Antibody Fv edits against a DUF2007 domain-containing protein

The target is a DUF2007 domain-containing protein from Bacteroidota: MKDNWVKIYSSVDFYKVEITQAVLKDQEIESVILNKRDSTYLFGEVELYVATDNVLKSKQIISNNDL

Starting Fv, with VH and VL each numbered sequentially: VH: EVQLVESGGGLVQPGGSLRLSCAASGFTFRYAIMNWVRQAPGKGLEWVGEIIKVNNTITTHYAESVKGRFTISRDDSKNSLYLQMNSLKTEDTAVYYCAREKMDQNDDFSATSSLDPWGQGTTVTVSS VL: DIVMTQTPLSLSVTPGQPASISCKSSQSLVDSNGNAYLNWVLQKPGQSPQRLIYELSNRDSGVPDRFSGSGSGTDFTLKISRVEAEDVGVYYCMQTLELPTFGQGTKLEIK

Modelled complex:
Amino acid sequence: MKDNWVKIYSSVDFYKVEITQAVLKDQEIESVILNKRDSTYLFGEVELYVATDNVLKSKQIISNNDL
Amino acid sequence: EVQLVESGGGLVQPGGSLRLSCAASGFTFRYAIMNWVRQAPGKGLEWVGEIIKVNNTITTHYAESVKGRFTISRDDSKNSLYLQMNSLKTEDTAVYYCAREKMDQNDDFSATSSLDPWGQGTTVTVSS
Amino acid sequence: DIVMTQTPLSLSVTPGQPASISCKSSQSLVDSNGNAYLNWVLQKPGQSPQRLIYELSNRDSGVPDRFSGSGSGTDFTLKISRVEAEDVGVYYCMQTLELPTFGQGTKLEIK
Repeated sequence: MKDNWVKIYSSVDFYKVEITQAVLKDQEIESVILNKRDSTYLFGEVELYVATDNVLKSKQIISNNDL
Repeated sequence: EVQLVESGGGLVQPGGSLRLSCAASGFTFRYAIMNWVRQAPGKGLEWVGEIIKVNNTITTHYAESVKGRFTISRDDSKNSLYLQMNSLKTEDTAVYYCAREKMDQNDDFSATSSLDPWGQGTTVTVSS
Repeated sequence: DIVMTQTPLSLSVTPGQPASISCKSSQSLVDSNGNAYLNWVLQKPGQSPQRLIYELSNRDSGVPDRFSGSGSGTDFTLKISRVEAEDVGVYYCMQTLELPTFGQGTKLEIK
């Protein structure tokens, strides 16, 4: 895989990132969750990534669903 | 237009039960995290609970004051949120609001949470 | 639970004068990326609550620019640069870092 993956959503709340991924999945957009929260000290965020080609479409889908 | 309309409030005796409904329109309800918030007469706002659905998994959280007595449910096919209240106490007397949890992103793509919109409220009175 | 403490609980202001409301949280509401989980809600007389400011300083649609939110860590402030009659109501701070909690509310009245 040579394409860059771009963060398009993040939150301290894992549920919000999962909901956003589900919204993209319903529109057949592949996305990857990276959980960067430190479970011991509870810092960092959960992050959602899409391929560069899907950034604009993903942002439109998120906006259209009024998340 | 995004709207939330609560119904089902009324007068009930202590120890009784009541079921509130919240009808939603103008947004994709199945993706929304939904909340109940109440306001006792002359008092401030108190969060009651939330319901989250991801795929087919339901998760709920409740304020300690209502845990074990109140149950939040949803019917995504009807765009409806419910609050089942059992073992009611006089302290549960309040206006009950439903509210949608908004996940607005900032310029760094991070999302925090707020409550928007709020419904108009339905009044529950628990009195002998 | 995160305790939110507002001061003052009541505020009487001459039209055209500034107003300031303080909100303190029992723990930091700012994450390691600098995002603030602090919101302001307004309840006008006889109305349901409405979002006023989200994520510390973002005004909701239709909120005049005389309203501003600021703060960091555990100390937050809502300012109204020139109070108008339509600003009367009860202002609540609310945190959403974890299960939501509200301040006690600040009642704004016209003197």

All structures and binding effects here are computed, not measured.

Round 1 tries VH Ala111Gln in CDR-H3. The alanine rests against target Tyr9, and its backbone hydrogen-bonds to target Ser10 and Ser11. The variant is predicted to lose affinity. Glutamine keeps the Tyr9 and Ser10 contacts, but bonds to target Ser11, Asp66 and Leu67 disappear, so the longer side chain probably displaces the loop. The parent sequence stays.

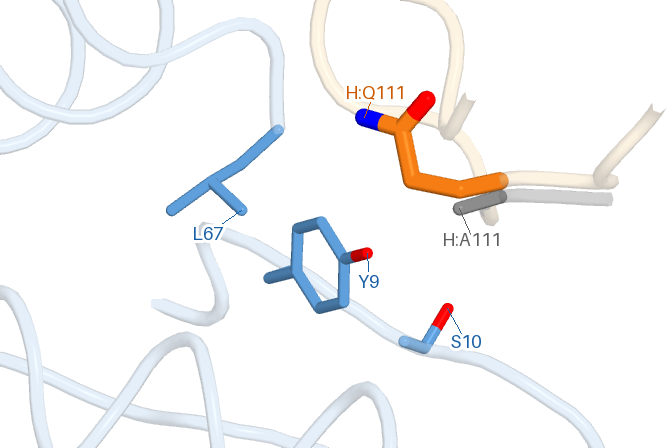
VH Ala111Gln with target Tyr9, Ser10 and Leu67, showing the old side chain in gray, the new in orange and the target in blue. Here and below, any dashes link polar atoms that lie close in one sampled model; some don't hold up in repeat predictions, and the text doesn't count them.

Round 2 tries VH Phe109Tyr. This CDR-H3 ring touches target Ile8 and Lys59, while its backbone pairs with that of target Ser10. With the edit present, predicted binding appears unaffected. Tyrosine adds contacts with target Lys7 and Tyr9 and a hydrogen bond to Lys59, for no evident benefit. It is not kept.

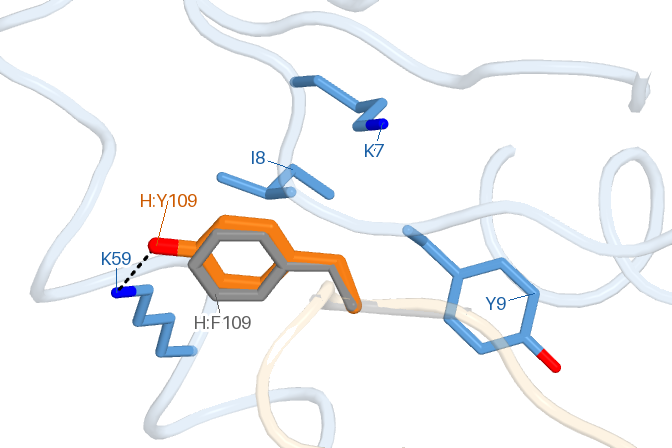
VH Phe109Tyr with target Lys7, Ile8, Tyr9 and Lys59.

Round 3 tries VH Glu101Ile in CDR-H3. The glutamate forms a salt bridge with target Lys16 but sits near the like-charged target Asp13. Honestly, the modelled mutant looks like a step backward, and it is dropped. Its placement is uncertain, but losing the bridge may cost more than relieving the repulsion returns.

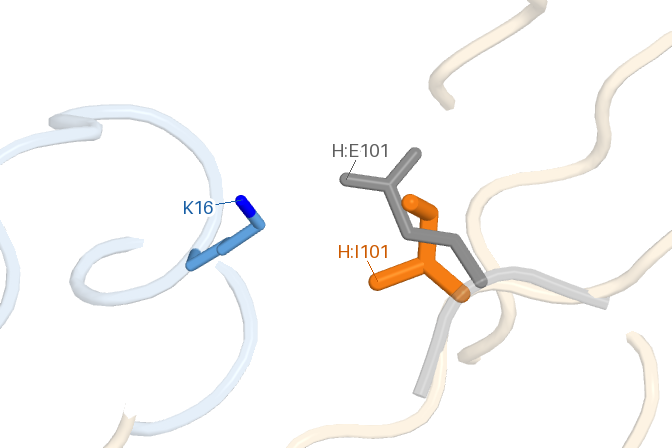
VH Glu101Ile with target Lys16.

Round 4 tries VH Ile33Phe in CDR-H1, where isoleucine lies against target Ile19. Model output: severely impaired binding. No reliable arrangement of the complex emerges, perhaps because the ring is too bulky for this hydrophobic contact. Isoleucine stays.

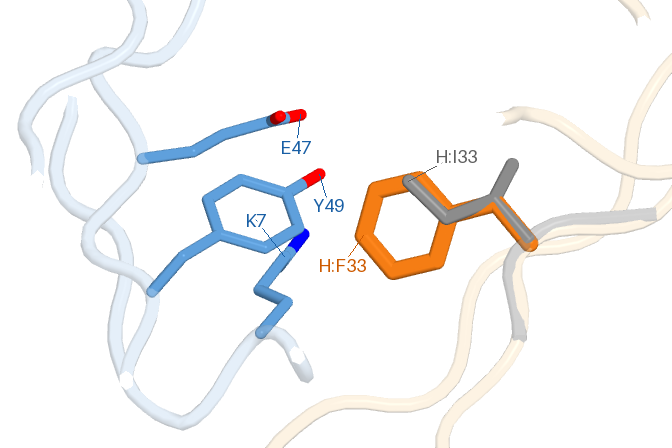
VH Ile33Phe with target Lys7, Glu47 and Tyr49, the parent overlaid on the variant's pose.

Round 5 tries VH Arg100Ile, replacing a CDR-H3 salt-bridge partner of target Asp66. Note on this edit: predicted binding goes down sharply. The new contacts cannot be assigned, but isoleucine cannot pair with a carboxylate, which likely contributes. Arginine stays.

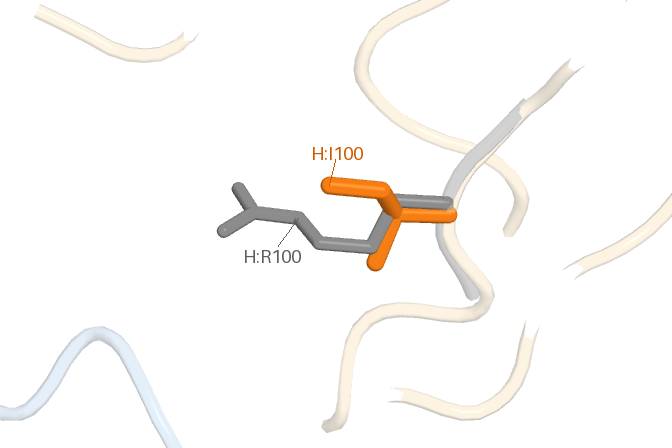
VH Arg100Ile, the parent overlaid on the variant's pose.

Round 6 combines VH Met103Pro and VH Phe109Leu in CDR-H3. Methionine touches target Lys16 and Leu67 and shares a backbone hydrogen bond with Leu67; phenylalanine meets target Ile8, Ser10 and Lys59. The variant is expected to lose much of its affinity and is discarded. Its geometry is unresolved, and this round alone cannot divide the blame.

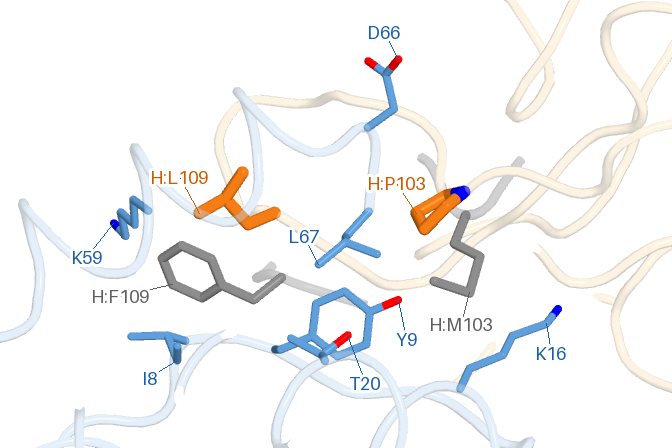
VH Met103Pro and VH Phe109Leu with target Ile8, Lys16, Lys59 and Leu67.

Round 7 tries VH Met103Asp, putting a charge beside target Lys16 and Leu67. In its presence, modelled binding appears unchanged. Aspartate retains both contacts and the backbone bond and adds a hydrogen bond to target Tyr9, while VH Lys102 loses one to target Asp66. A hydrophobic side chain seems unnecessary here. The parent sequence stands.

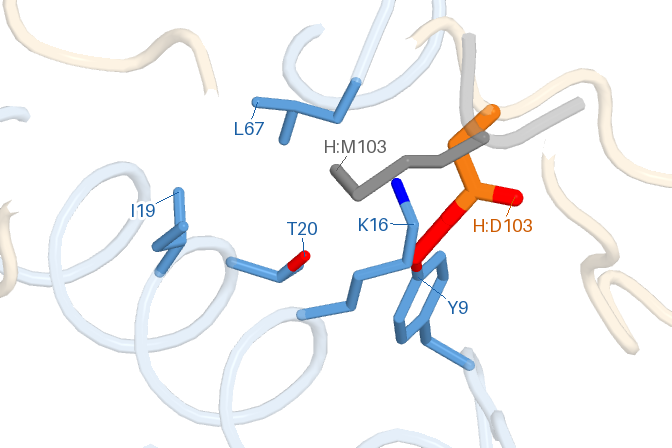
VH Met103Asp with target Tyr9, Lys16 and Leu67.

Round 8 tries VH Met103Pro alone, at the same contact with target Lys16 and Leu67. Frankly, the prediction looks like a setback, though smaller than in round 6. Proline still touches Leu67, but the Lys16 contact and backbone bond are gone. Its constrained ring and missing amide hydrogen probably disrupt backbone pairing. It is not kept.

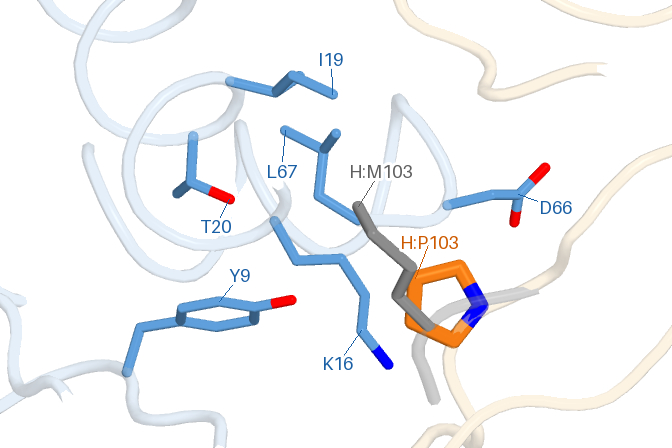
VH Met103Pro with target Lys16, Asp66 and Leu67.

Round 9 tries VH Ile33Tyr, again opposite target Ile19. Model output: greatly impaired binding, so the edit is dropped. As with phenylalanine, the Fv cannot be placed reliably, suggesting that aromatic bulk fits poorly with or without a hydroxyl.

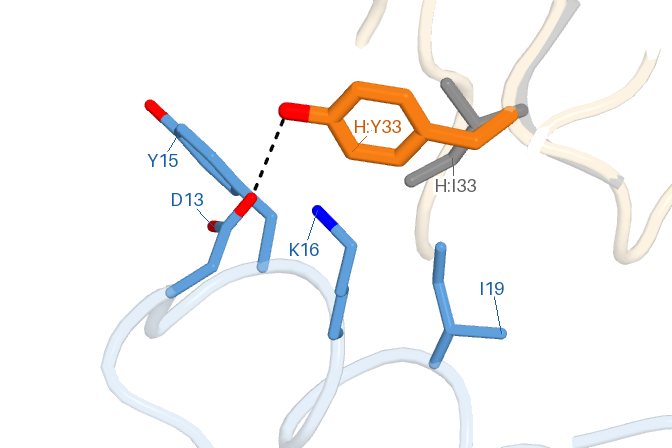
VH Ile33Tyr with target Asp13, Tyr15, Lys16 and Ile19.

Round 10 combines VH Tyr31Arg in CDR-H1 with VL Ser32Arg in CDR-L1. The tyrosine contacts target Val23, Asp26 and Asn65, hydrogen-bonding to Asp26; the serine only grazes target Phe43 and Gly44. Note on the pair: computed binding falls steeply, and neither is kept. The structure is uncertain. Losing the tyrosine's packing is a plausible cause, but neither edit is isolated.

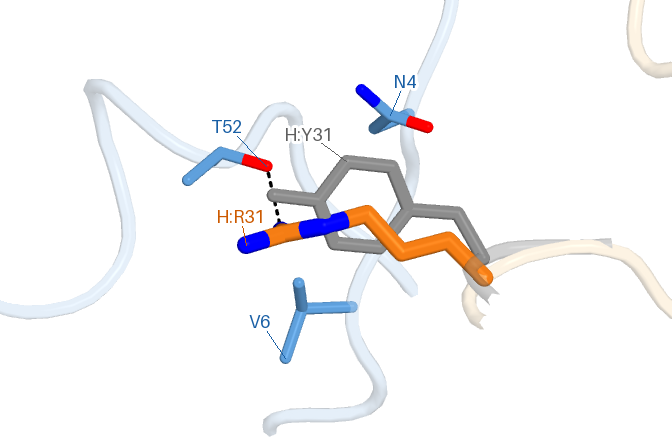
VH Tyr31Arg with target Asn4, Val6 and Thr52, the parent overlaid on the variant's pose.

Round 11 tries VL Ser32Leu at that glancing contact with target Phe43 and Gly44. The variant is predicted to keep the affinity of the parent sequence. Leucine settles against Phe43, but hydrogen bonds elsewhere to target Ser10 and Glu45 are lost, possibly cancelling the gain. Serine stays.

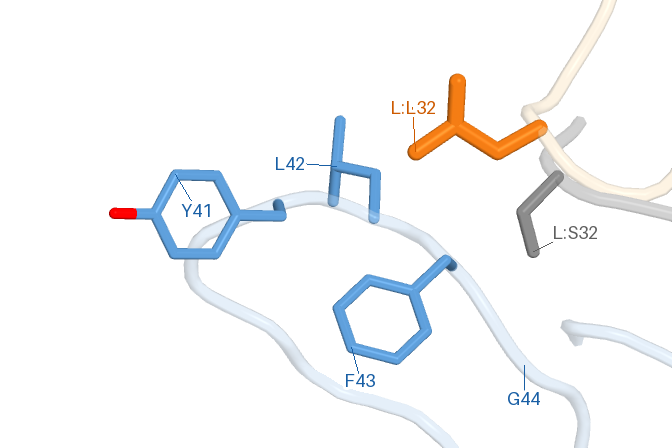
VL Ser32Leu with target Tyr41, Leu42, Phe43 and Gly44.

Round 12 tries VH Ile52Glu in CDR-H2, where isoleucine leans on target Tyr15. With glutamate present, predicted binding appears diminished. There is no dependable structure to inspect, but a carboxylate is probably a poorer partner for the aromatic ring. Isoleucine stays.

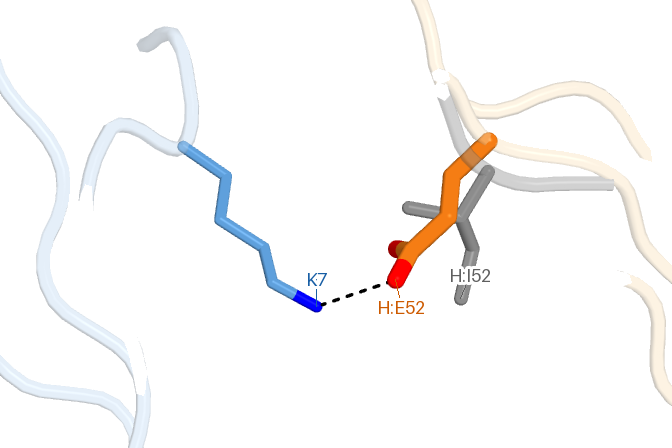
VH Ile52Glu with target Lys7, the parent overlaid on the variant's pose.

Round 13 tries VL Ser32Ala, removing the hydroxyl near target Phe43 and Gly44. Honestly, the modelled mutant looks like a wash. Alanine just brushes Phe43, and VH Ser110 loses its hydrogen bond to target Ser10. The removed hydroxyl apparently matters little. The parent sequence stands.

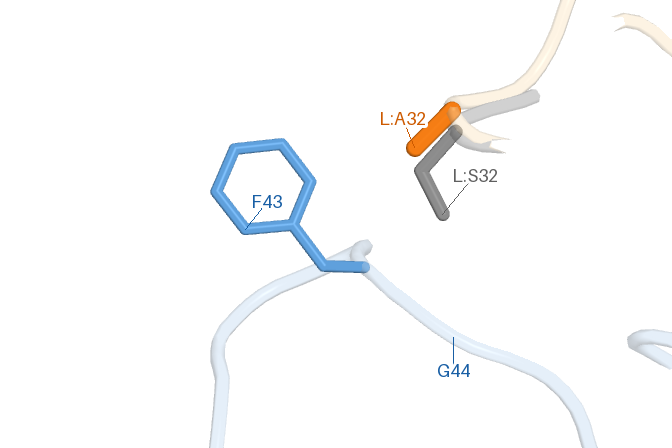
VL Ser32Ala with target Phe43 and Gly44.

Round 14 tries VH Gln105Tyr in CDR-H3. Glutamine hydrogen-bonds to the backbone of target Ile8 and touches target Tyr9. Model output: improved binding. Tyrosine preserves both interactions and also lies against target Ile8 and Ile62. Covering these hydrophobic side chains likely helps. Elsewhere, VL Leu97 reaches target Val12, while VH Ser110 gives up its bonds to target Ser10 and Glu45. The edit joins the parent sequence.

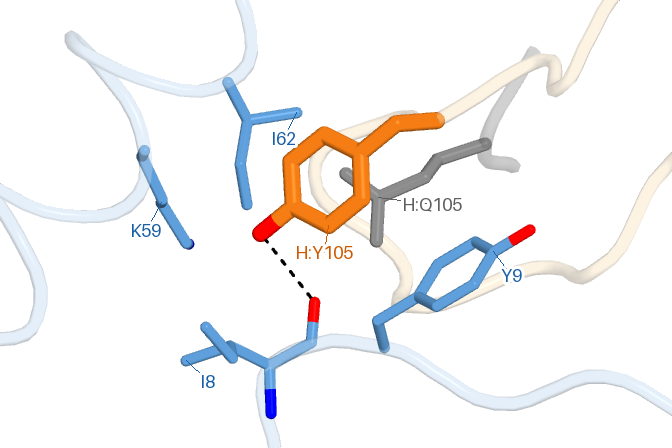
VH Gln105Tyr with target Ile8, Tyr9, Lys59 and Ile62.

Round 15 tries VH Met103Gly. In the updated parent sequence, methionine touches target Lys16, Ile19 and Leu67, with the backbone bond to Leu67. Note on this edit: predicted binding goes up. Glycine gives up the packing and bonds instead to the backbone of target Asp66. VH Arg100 now packs against Asp66, and VH His61 against target Tyr15. Added flexibility may let the loop seat better. The edit is carried forward.

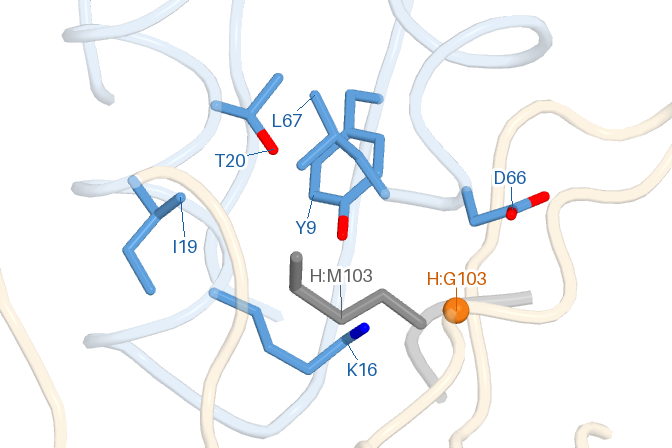
VH Met103Gly with target Lys16, Ile19, Asp66 and Leu67.

Round 16 combines VH Phe109Gly with VL Tyr37His in CDR-L1. The phenylalanine ring contacts target Ile8 and Lys59, and the tyrosine contacts target Val12. The variant is predicted to gain affinity, and both edits are kept. Glycine sheds the ring contacts but holds the backbone bond to target Ser10, histidine still touches Val12, and the VH Asp107 backbone gains a bond to Lys59. The loop may be settling differently, but neither edit can be credited alone.

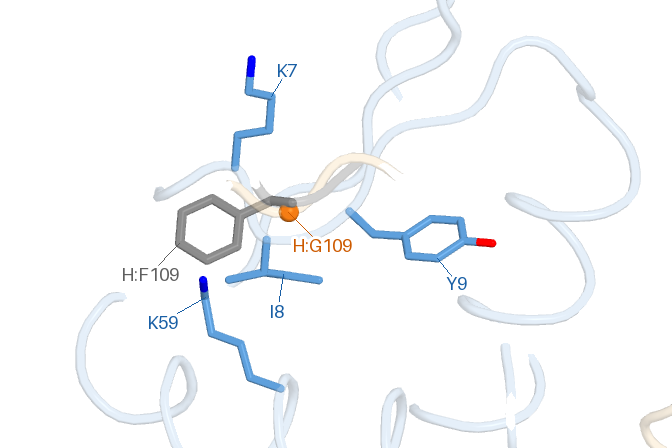
VH Phe109Gly with target Lys7, Ile8, Tyr9 and Lys59.

The best design carries VH Gln105Tyr, VH Met103Gly, VH Phe109Gly and VL Tyr37His. It is predicted to bind far better than the start, with a confidently modelled interface.

Final Fv: VH: EVQLVESGGGLVQPGGSLRLSCAASGFTFRYAIMNWVRQAPGKGLEWVGEIIKVNNTITTHYAESVKGRFTISRDDSKNSLYLQMNSLKTEDTAVYYCAREKGDYNDDGSATSSLDPWGQGTTVTVSS VL: DIVMTQTPLSLSVTPGQPASISCKSSQSLVDSNGNAHLNWVLQKPGQSPQRLIYELSNRDSGVPDRFSGSGSGTDFTLKISRVEAEDVGVYYCMQTLELPTFGQGTKLEIK

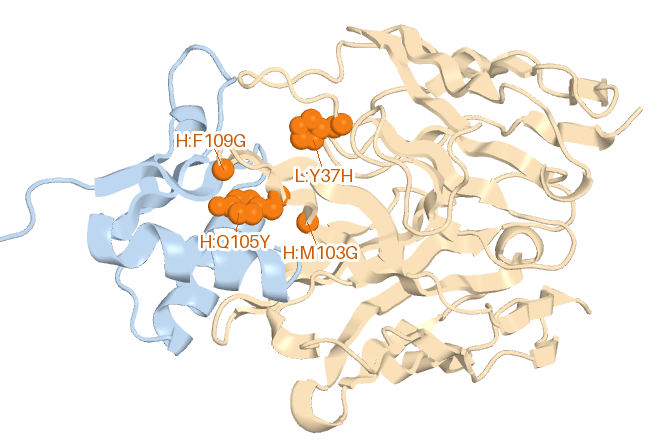
The final complex, with the target pale blue, the Fv pale orange and changed side chains as orange spheres.

The predictions favor a CDR-H3 that grips the target backbone to backbone: VH Gly109 and Ala111 pair with target strand residue Ser10, and VH Gly103 with target Asp66. Small residues suit these sites, whereas VH 105 benefits from a tyrosine covering target Ile8, Tyr9 and Ile62. Positive charges at VH Arg100 and Lys102 complement target Asp66. Glutamate is preferred to isoleucine at VH 101, although its salt bridge is absent from the final model.

Along the target's helical face, the models favor aliphatic side chains at VH 33 and VH 52, against target Ile19 and Tyr15 respectively. They also retain VH Tyr31 against target Val23 and Asp26, and VL His37 and Leu97 around target Val12.

The predictions argue against aromatics at VH 33, a negative charge at VH 52, loss of the charge at VH 100, proline at VH 103, glutamine at VH 111, and paired arginines at VH 31 and VL 32. Extra contact alone, as with tyrosine at VH 109 or leucine at VL 32, need not improve predicted binding.